# Side-chain replacements in a minibinder against a Mesorhizobium phospholipase D-like protein

Target, a phospholipase D-like domain-containing protein from Mesorhizobium (possibly one domain of it): MDAMTAIGKVLKEAQSRLLVVDPYLDHTILTDFAAMAAEGVKIDLLADAFAPKTIATLVPAVQRWAAQYGAKRPIEARATAPRLLHDRLIVVDDAKVWTVSQSFKDLATRSPASITVSPAEVATLKSAAYSDMWATATPL

Starting minibinder, 68 residues: SASGRRLPDAAAAQWVSGFEEVVPDYDRDDALHLYVFIGLTLKYFRSPELRARLERVREQALEIVRSQ

In silico complex, binder last:
Amino acid sequence: MDAMTAIGKVLKEAQSRLLVVDPYLDHTILTDFAAMAAEGVKIDLLADAFAPKTIATLVPAVQRWAAQYGAKRPIEARATAPRLLHDRLIVVDDAKVWTVSQSFKDLATRSPASITVSPAEVATLKSAAYSDMWATATPL
Amino acid sequence: SASGRRLPDAAAAQWVSGFEEVVPDYDRDDALHLYVFIGLTLKYFRSPELRARLERVREQALEIVRSQ
């Protein structure tokens, strides 16, 4: 899938941190994507609590990832209160922002998708906004 | 995982208000998972008022599950 390859290239660019924002984030971020990131890169996953079925799959997947990789692939998942997330994006190293046209669960099923780098001004605003949301989100 | 942390009251209020708004529109599967999720996380809500509101959301979710 072209979207899978494009996302893999984006994940591989990270040197320190990936923040993945997706209102419908489920376990497929871990089974299909996250291992493409380099070891040592912190993976922060931000989901929305309005979809409890998808969160129910994410929590045990994060626990299994932490058990399997430990400090080699550090990970944390958090959720915002219901319906606060309106973007699907990847923040690379707190700087570059890539928007994704579909949730990761849909990308895993071969749905058509696009991934687009944000202009620098938008990236600065989005990175700051989601850093603030991350800071107040509830750990899963 | 970090699920053992207590929620600050402002964050807890956003969660409760958000679930109150969305639960009427849930289908059976989402309602069932919400019922379970609240049962597991209720202990992280310090305010008795917010806990009571969340318990009412949980009962609403159960009603959806039962009504099909």

The site on the target comprised three segments. A loop and helix presented Ala49, Phe50, Pro52, Lys53, Ile55 and Ala56; a strand and loop ran from Arg78 to Leu84; and the end of the chain supplied Ala135 to Leu140. All structures and binding effects described here were computational predictions, and none was measured experimentally.

Each variant was made from, and compared with, the best design so far, called the baseline. The first baseline was the starting design, which could not be placed on the target with confidence.

1. Y26E, in a binder loop, reduced predicted binding. A large aromatic side chain gave way to a flexible, negatively charged one. Neither design had a reliable bound structure, so the loss could not be traced to a contact.

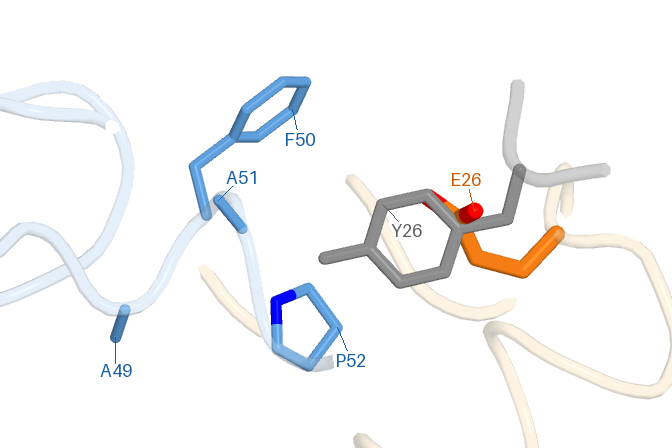
Y26E is shown with the old side chain in gray, the new one in orange, and target Ala49, Phe50, Ala51 and Pro52 in blue. Each close-up shows one of several predicted models, with close polar atoms joined by dashes; the description keeps to bonds found in a majority of the models.

2. F19T, in the binder's first helix, was predicted to be deleterious. Threonine offers less nonpolar surface than phenylalanine and is less suited to a helix. Either property could have mattered, but the binding mode remained uncertain.

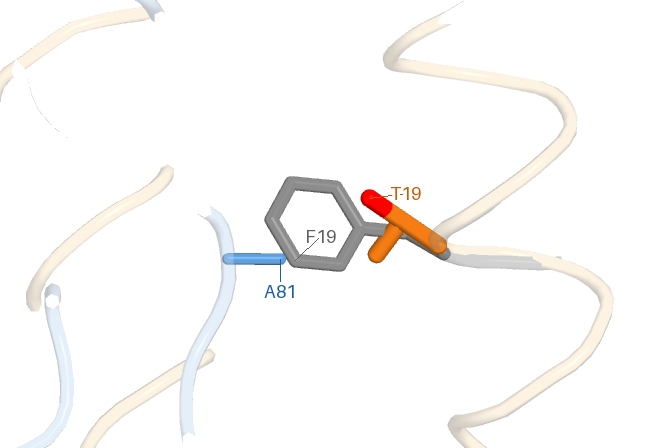
F19T is shown near target Ala81, with the old binder superimposed on the new pose.

3. F19L/L34W, with a replacement in each of the first two helices, gave weaker predicted binding. The pair removed an aromatic ring from the first helix and added a bulky one to the second. No dependable complex emerged, and their effects could not be separated.

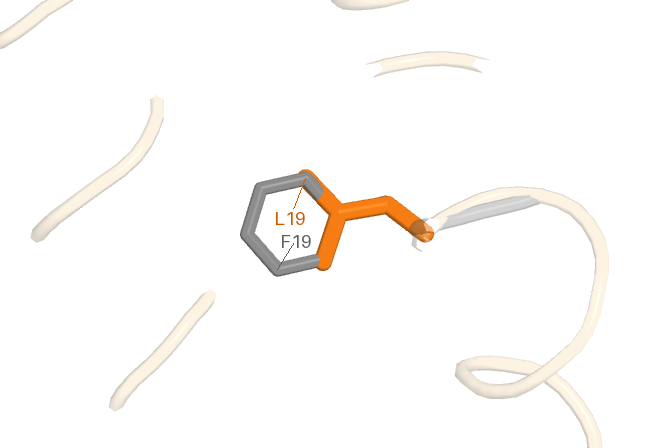
F19L is shown with the old binder superimposed on the new pose and no target residue near enough to draw.

4. W15R, in the first helix, was expected to hurt binding. It exchanged a broad indole ring for a long cationic side chain. The placement of the binder was again too uncertain to supply an explanation, and the starting design remained the baseline.

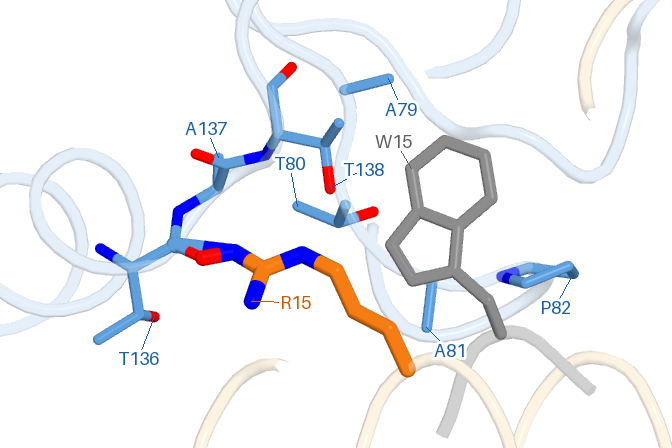
W15R is shown with target Ala79 to Pro82 and Thr136 to Thr138.

5. T41I, in the second helix, improved predicted binding. The complex could now be modelled with confidence, although binder Ile41 made no consistent contact with the target. Isoleucine is more hydrophobic than threonine and better suited to a helix, so it may have acted by stabilizing the binder itself. This variant became the baseline.

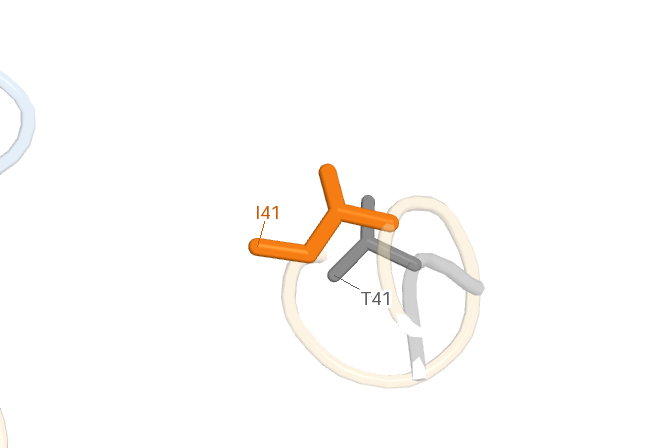
T41I is shown with no target residue close enough to include.

6. W15Y made predicted binding much stronger. Binder Trp15 had rested against target Ala49, Ala79, Thr80, Ala81 and Thr138. Tyr15 kept the packing with the last three and formed hydrogen bonds to the backbone of Ala79 and Thr138, bridging two segments of the site. The phenol probably suited this spot because it paired a flat packing surface with a hydroxyl that can both donate and accept a hydrogen bond. Among other changes, binder Arg5 gained a hydrogen bond to the backbone of target Ala135, while binder Phe37 lost contact with target Ile55. The replacement was carried forward.

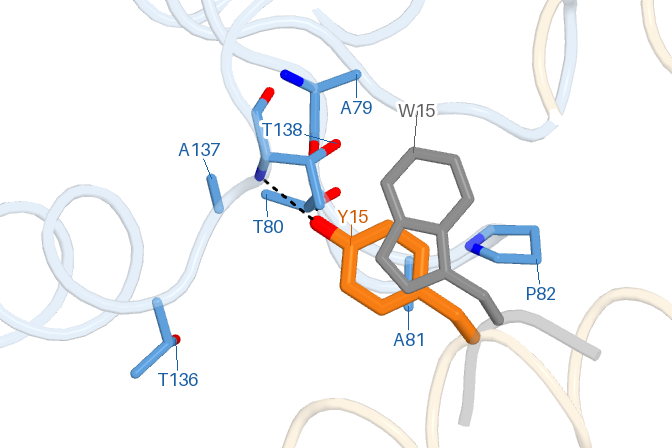
W15Y is shown with target Ala79 to Pro82 and Thr136 to Thr138.

7. L34A/F37L, both in the second helix, was predicted to be beneficial. Binder Leu34 had only grazed target Pro52, whereas the smaller Ala34 packed against it. Binder Phe37 had met target Ala49, Ala79 and Leu140; Leu37 kept Ala49 and engaged Pro52 and Ile55. Binder Val22 also gained contact with target Pro82, although binder Ala11, Tyr26 and Asp29 gave up some packing. Smaller side chains may have let the helix fit more closely around Pro52, but neither replacement was tested alone. Both joined Tyr15 and Ile41 in the baseline.

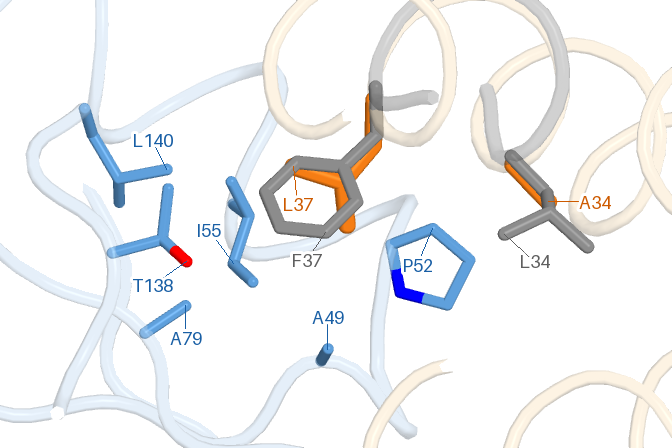
L34A/F37L is shown with target Ala49, Pro52, Ile55, Ala79, Thr138 and Leu140.

8. D30E, in the second helix, left predicted binding essentially unchanged. Binder Asp30 had brushed target Pro52 and Lys53, and the longer Glu30 lay against Lys53 without forming a salt bridge. Extra contact with a flexible lysine apparently offered little, and the baseline was retained.

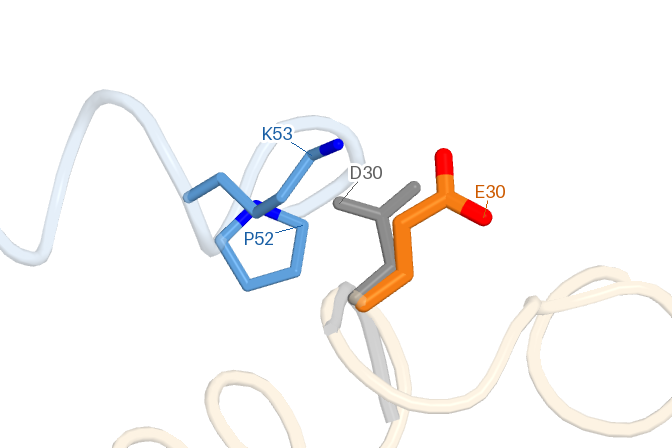
D30E is shown beside target Pro52 and Lys53.

9. With Y15F/H33F, predicted binding was reduced. Binder Phe15 preserved the packing against target Thr80, Ala81 and Thr138 but, lacking a hydroxyl, lost the backbone hydrogen bonds. In the second helix, Phe33 met the same target residues as His33, namely Pro52, Lys53 and Ala56. The missing hydroxyl was the more evident explanation, although a cost from H33F could not be excluded.

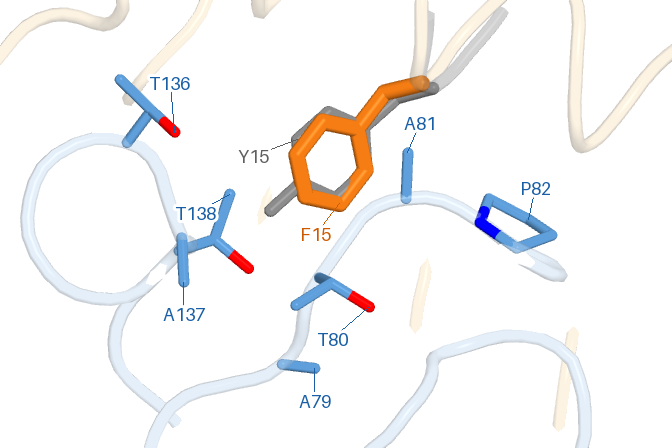
Y15F is shown with target Ala79 to Pro82 and Thr136 to Thr138.

10. Y26V/I41S was predicted to be strongly deleterious. Binder Tyr26 had hydrogen-bonded to the backbone of target Phe50 and leaned on Pro52, whereas Val26 merely packed against Phe50. Binder Ile41, which in this baseline rested on target Thr138, became a serine that scarcely reached it. The hydrogen bonds from binder Tyr15 disappeared too. The damage thus seemed to spread beyond the replaced residues, and it could not be assigned to either alone.

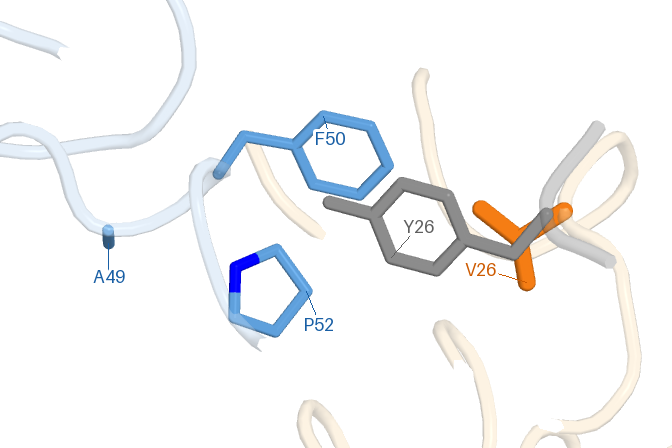
Y26V is shown with target Ala49, Phe50 and Pro52.

11. F19H/Y26F greatly weakened predicted binding. In the baseline, binder Phe19 lay against target Ala49 and Pro82; the variant could no longer be placed reliably. Histidine would bring polarity to that nonpolar patch, and phenylalanine at binder position 26 would lack a hydroxyl to offer the backbone of target Phe50. Either change, or both, could have been responsible.

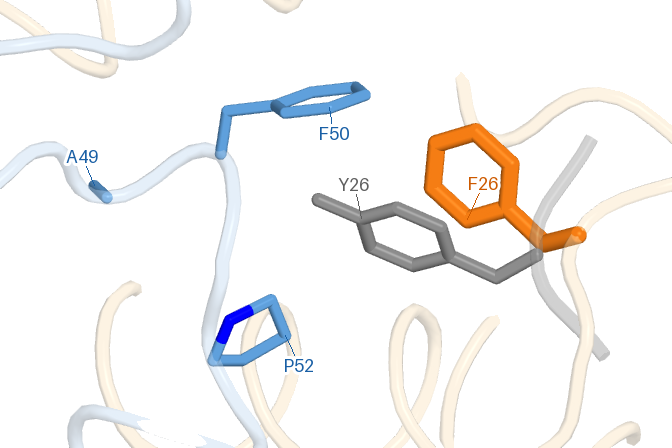
Y26F is shown with target Ala49, Phe50 and Pro52, with the variant superimposed on the earlier design's pose.

12. R5H/Q14F, in the binder's opening loop and first helix, was expected to hurt binding. Binder Arg5 had hydrogen-bonded to the backbone of target Ala135 and Ala137, despite lying near the like charge of target Arg78. His5 kept the bond to Ala137 and packed against Pro139, but lost the bond to Ala135. Binder position 14 stayed at the margin of the interface with either side chain. The reach of arginine may have outweighed its charge repulsion, though the paired replacement left this unproven.

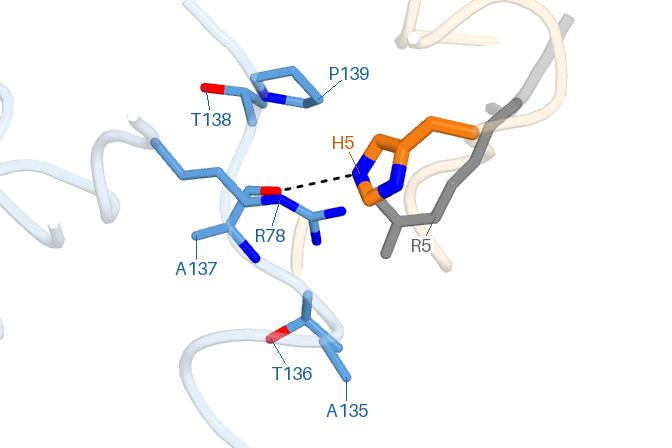
R5H is shown with target Arg78 and Ala135 to Pro139.

13. I41T, which restored the starting residue, reduced predicted binding. Binder Thr41 still touched target Thr138, but binder Arg5 lost its hydrogen bonds to the target backbone and Tyr15 lost its bond to target Ala79. As in variant 5, isoleucine appeared to act indirectly, perhaps by holding the binder in a shape that supported other contacts.

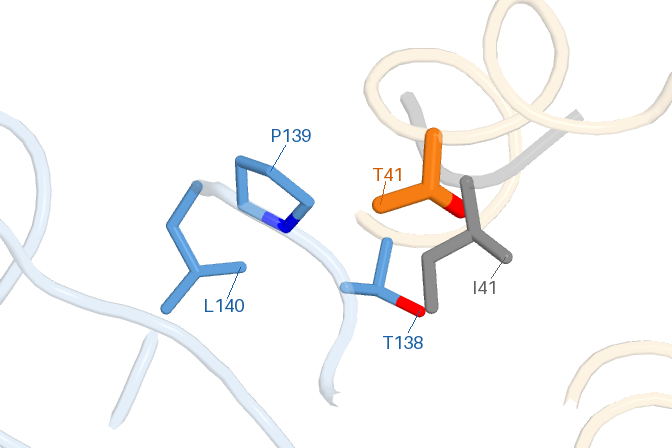
I41T is shown beside target Thr138, Pro139 and Leu140.

14. For F19L/A34G, predicted binding was weaker. Binder Leu19 retained target Pro82 but not Ala49, and Gly34, without a methyl group, hardly met target Pro52. Binder Leu37 also left Pro52, and Arg5 lost its hydrogen bonds to the target. Scattered new contacts with target Thr136 and Pro52 apparently did not compensate. Glycine may also have loosened the helix, although its own contribution was unclear.

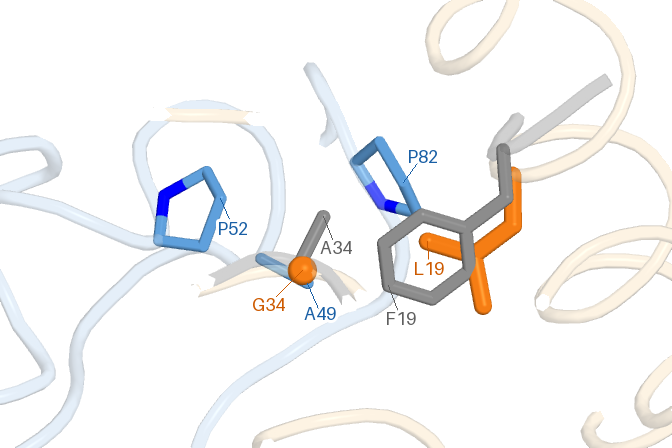
F19L/A34G is shown with target Ala49, Pro52 and Pro82.

15. A2F, near the binder's amino terminus, was predicted to be neutral. Binder Phe2 kept the contact of Ala2 with target Pro139 and added one with Arg78, while binder Arg5 lost its bond to target Ala137. The gain and loss may have cancelled, or both may have been minor. The replacement was not adopted.

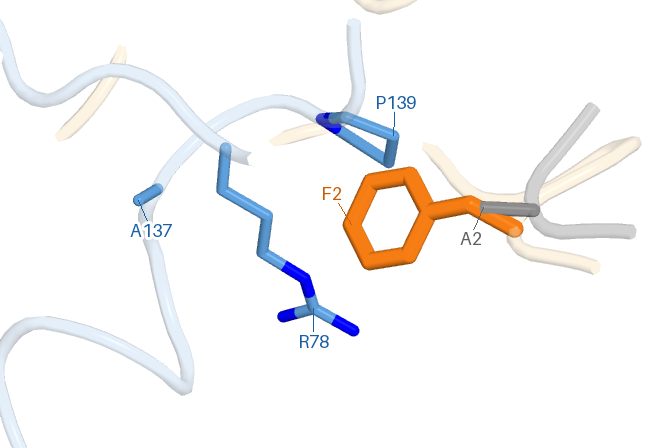
A2F is shown with target Arg78, Ala137 and Pro139.

16. Y15R sharply reduced predicted binding, and no reliable complex remained. Arginine can donate hydrogen bonds, but it is charged and flexible. It probably could not reproduce the way the rigid ring of binder Tyr15 packed while holding a hydroxyl between target Ala79 and Thr138. Arginine had also fared worse than tryptophan here in variant 4.

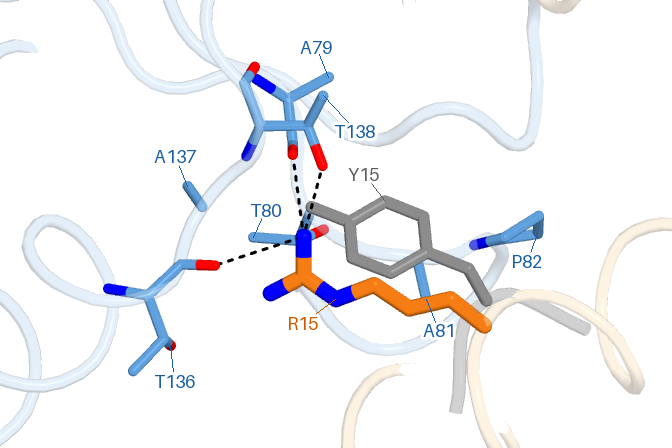
Y15R is shown with target Ala79 to Pro82 and Thr136 to Thr138.

17. L7T, in the opening loop, was expected to hurt binding severely. Binder Leu7 had made only glancing contact with target Thr136 and Thr138, and Thr7 still grazed Thr136, so direct contacts did not explain the size of the effect. Nearby, binder Arg5 lost its hydrogen bonds to the target and its proximity to target Arg78. Leucine may have helped to position the loop, a job for which the smaller, polar threonine was less fit.

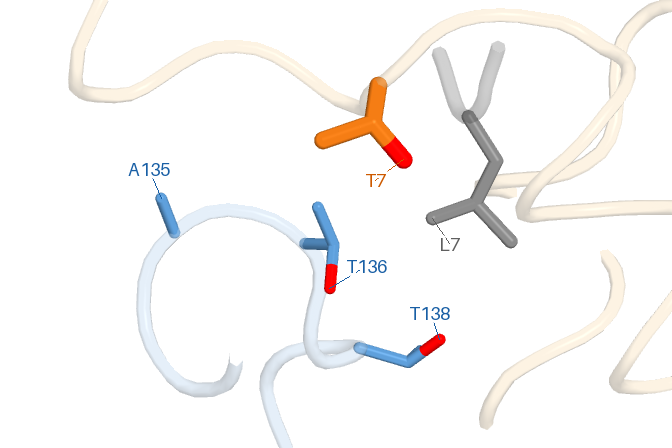
L7T is shown with target Ala135, Thr136 and Thr138.

18. F19L on its own made predicted binding much weaker. Binder Phe19 had spanned target Ala49 and Pro82, whereas Leu19 reached only Pro82. Binder Leu37 also lost target Pro52, and Arg5 lost its bond to target Ala137. Hydrophobicity alone seemed insufficient without the breadth of the ring. The penalty had been milder when A34G accompanied this replacement in variant 14, a difference the contacts did not clearly explain.

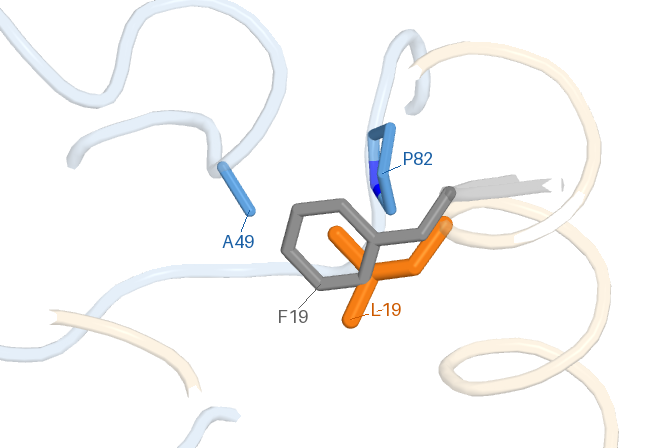
F19L is shown with target Ala49 and Pro82.

19. Y44F, in the second helix, had no appreciable effect on predicted binding. Both rings lay against target Thr138 and Pro139. The hydroxyl of binder Tyr44 had formed no hydrogen bond to the target, which probably explained why it was dispensable. The baseline kept its tyrosine.

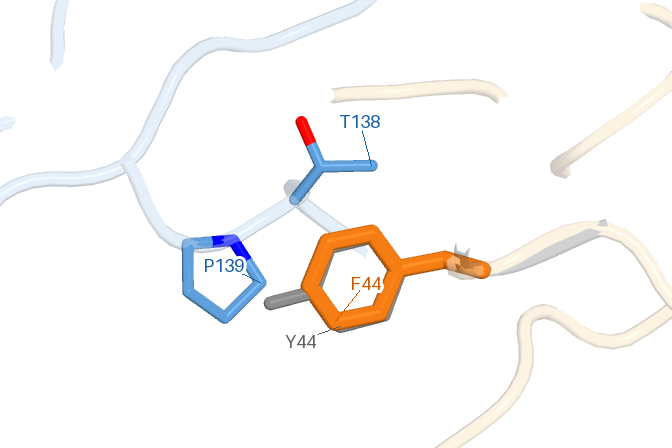
Y44F is shown beside target Thr138 and Pro139.

The best design overall was variant 7, which differed from the start by W15Y/L34A/F37L/T41I. Its predicted binding was much stronger than that of the starting design, and its interface was modelled with confidence.

Final sequence: SASGRRLPDAAAAQYVSGFEEVVPDYDRDDALHAYVLIGLILKYFRSPELRARLERVREQALEIVRSQ

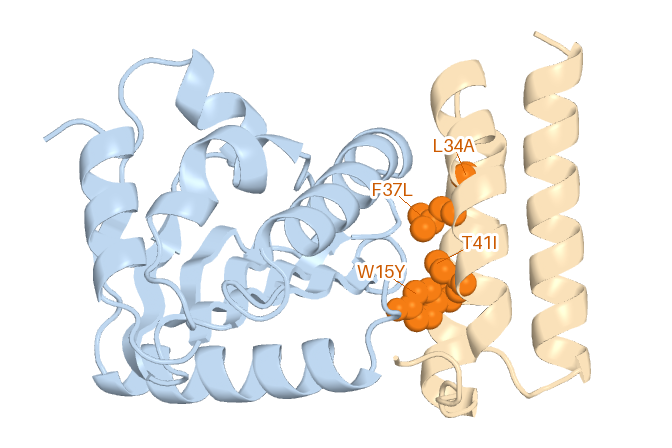
The whole final complex is shown with the target in pale blue, the binder in pale orange, and the side chains that differ from the start as orange spheres.

The predictions favored a binder that covered the target's alanine- and proline-rich surface while hydrogen-bonding to its exposed backbone. The clearest preferences were for tyrosine at binder position 15, linking target Ala79 and Thr138, and phenylalanine at position 19, spanning target Ala49 and Pro82. Paired replacements gave less direct support to binder Tyr26 and Arg5 as partners for the target backbone, and to the compact, nonpolar Ala34 and Leu37 around target Pro52. Binder Leu7 and Ile41 were both preferred to threonine, probably for structural support.

Binder Glu21 formed a salt bridge with target Arg83, and binder Val22, His33 and Leu40 added packing, but none was varied alone. Positions 2, 30 and 44 tolerated the replacements tried, without predicted gain. The predictions argued against charged residues such as Arg15 or Glu26 in the binder, against smaller or more polar side chains at position 19, and against treating a hydrophobic residue as expendable merely because it made little contact with the target.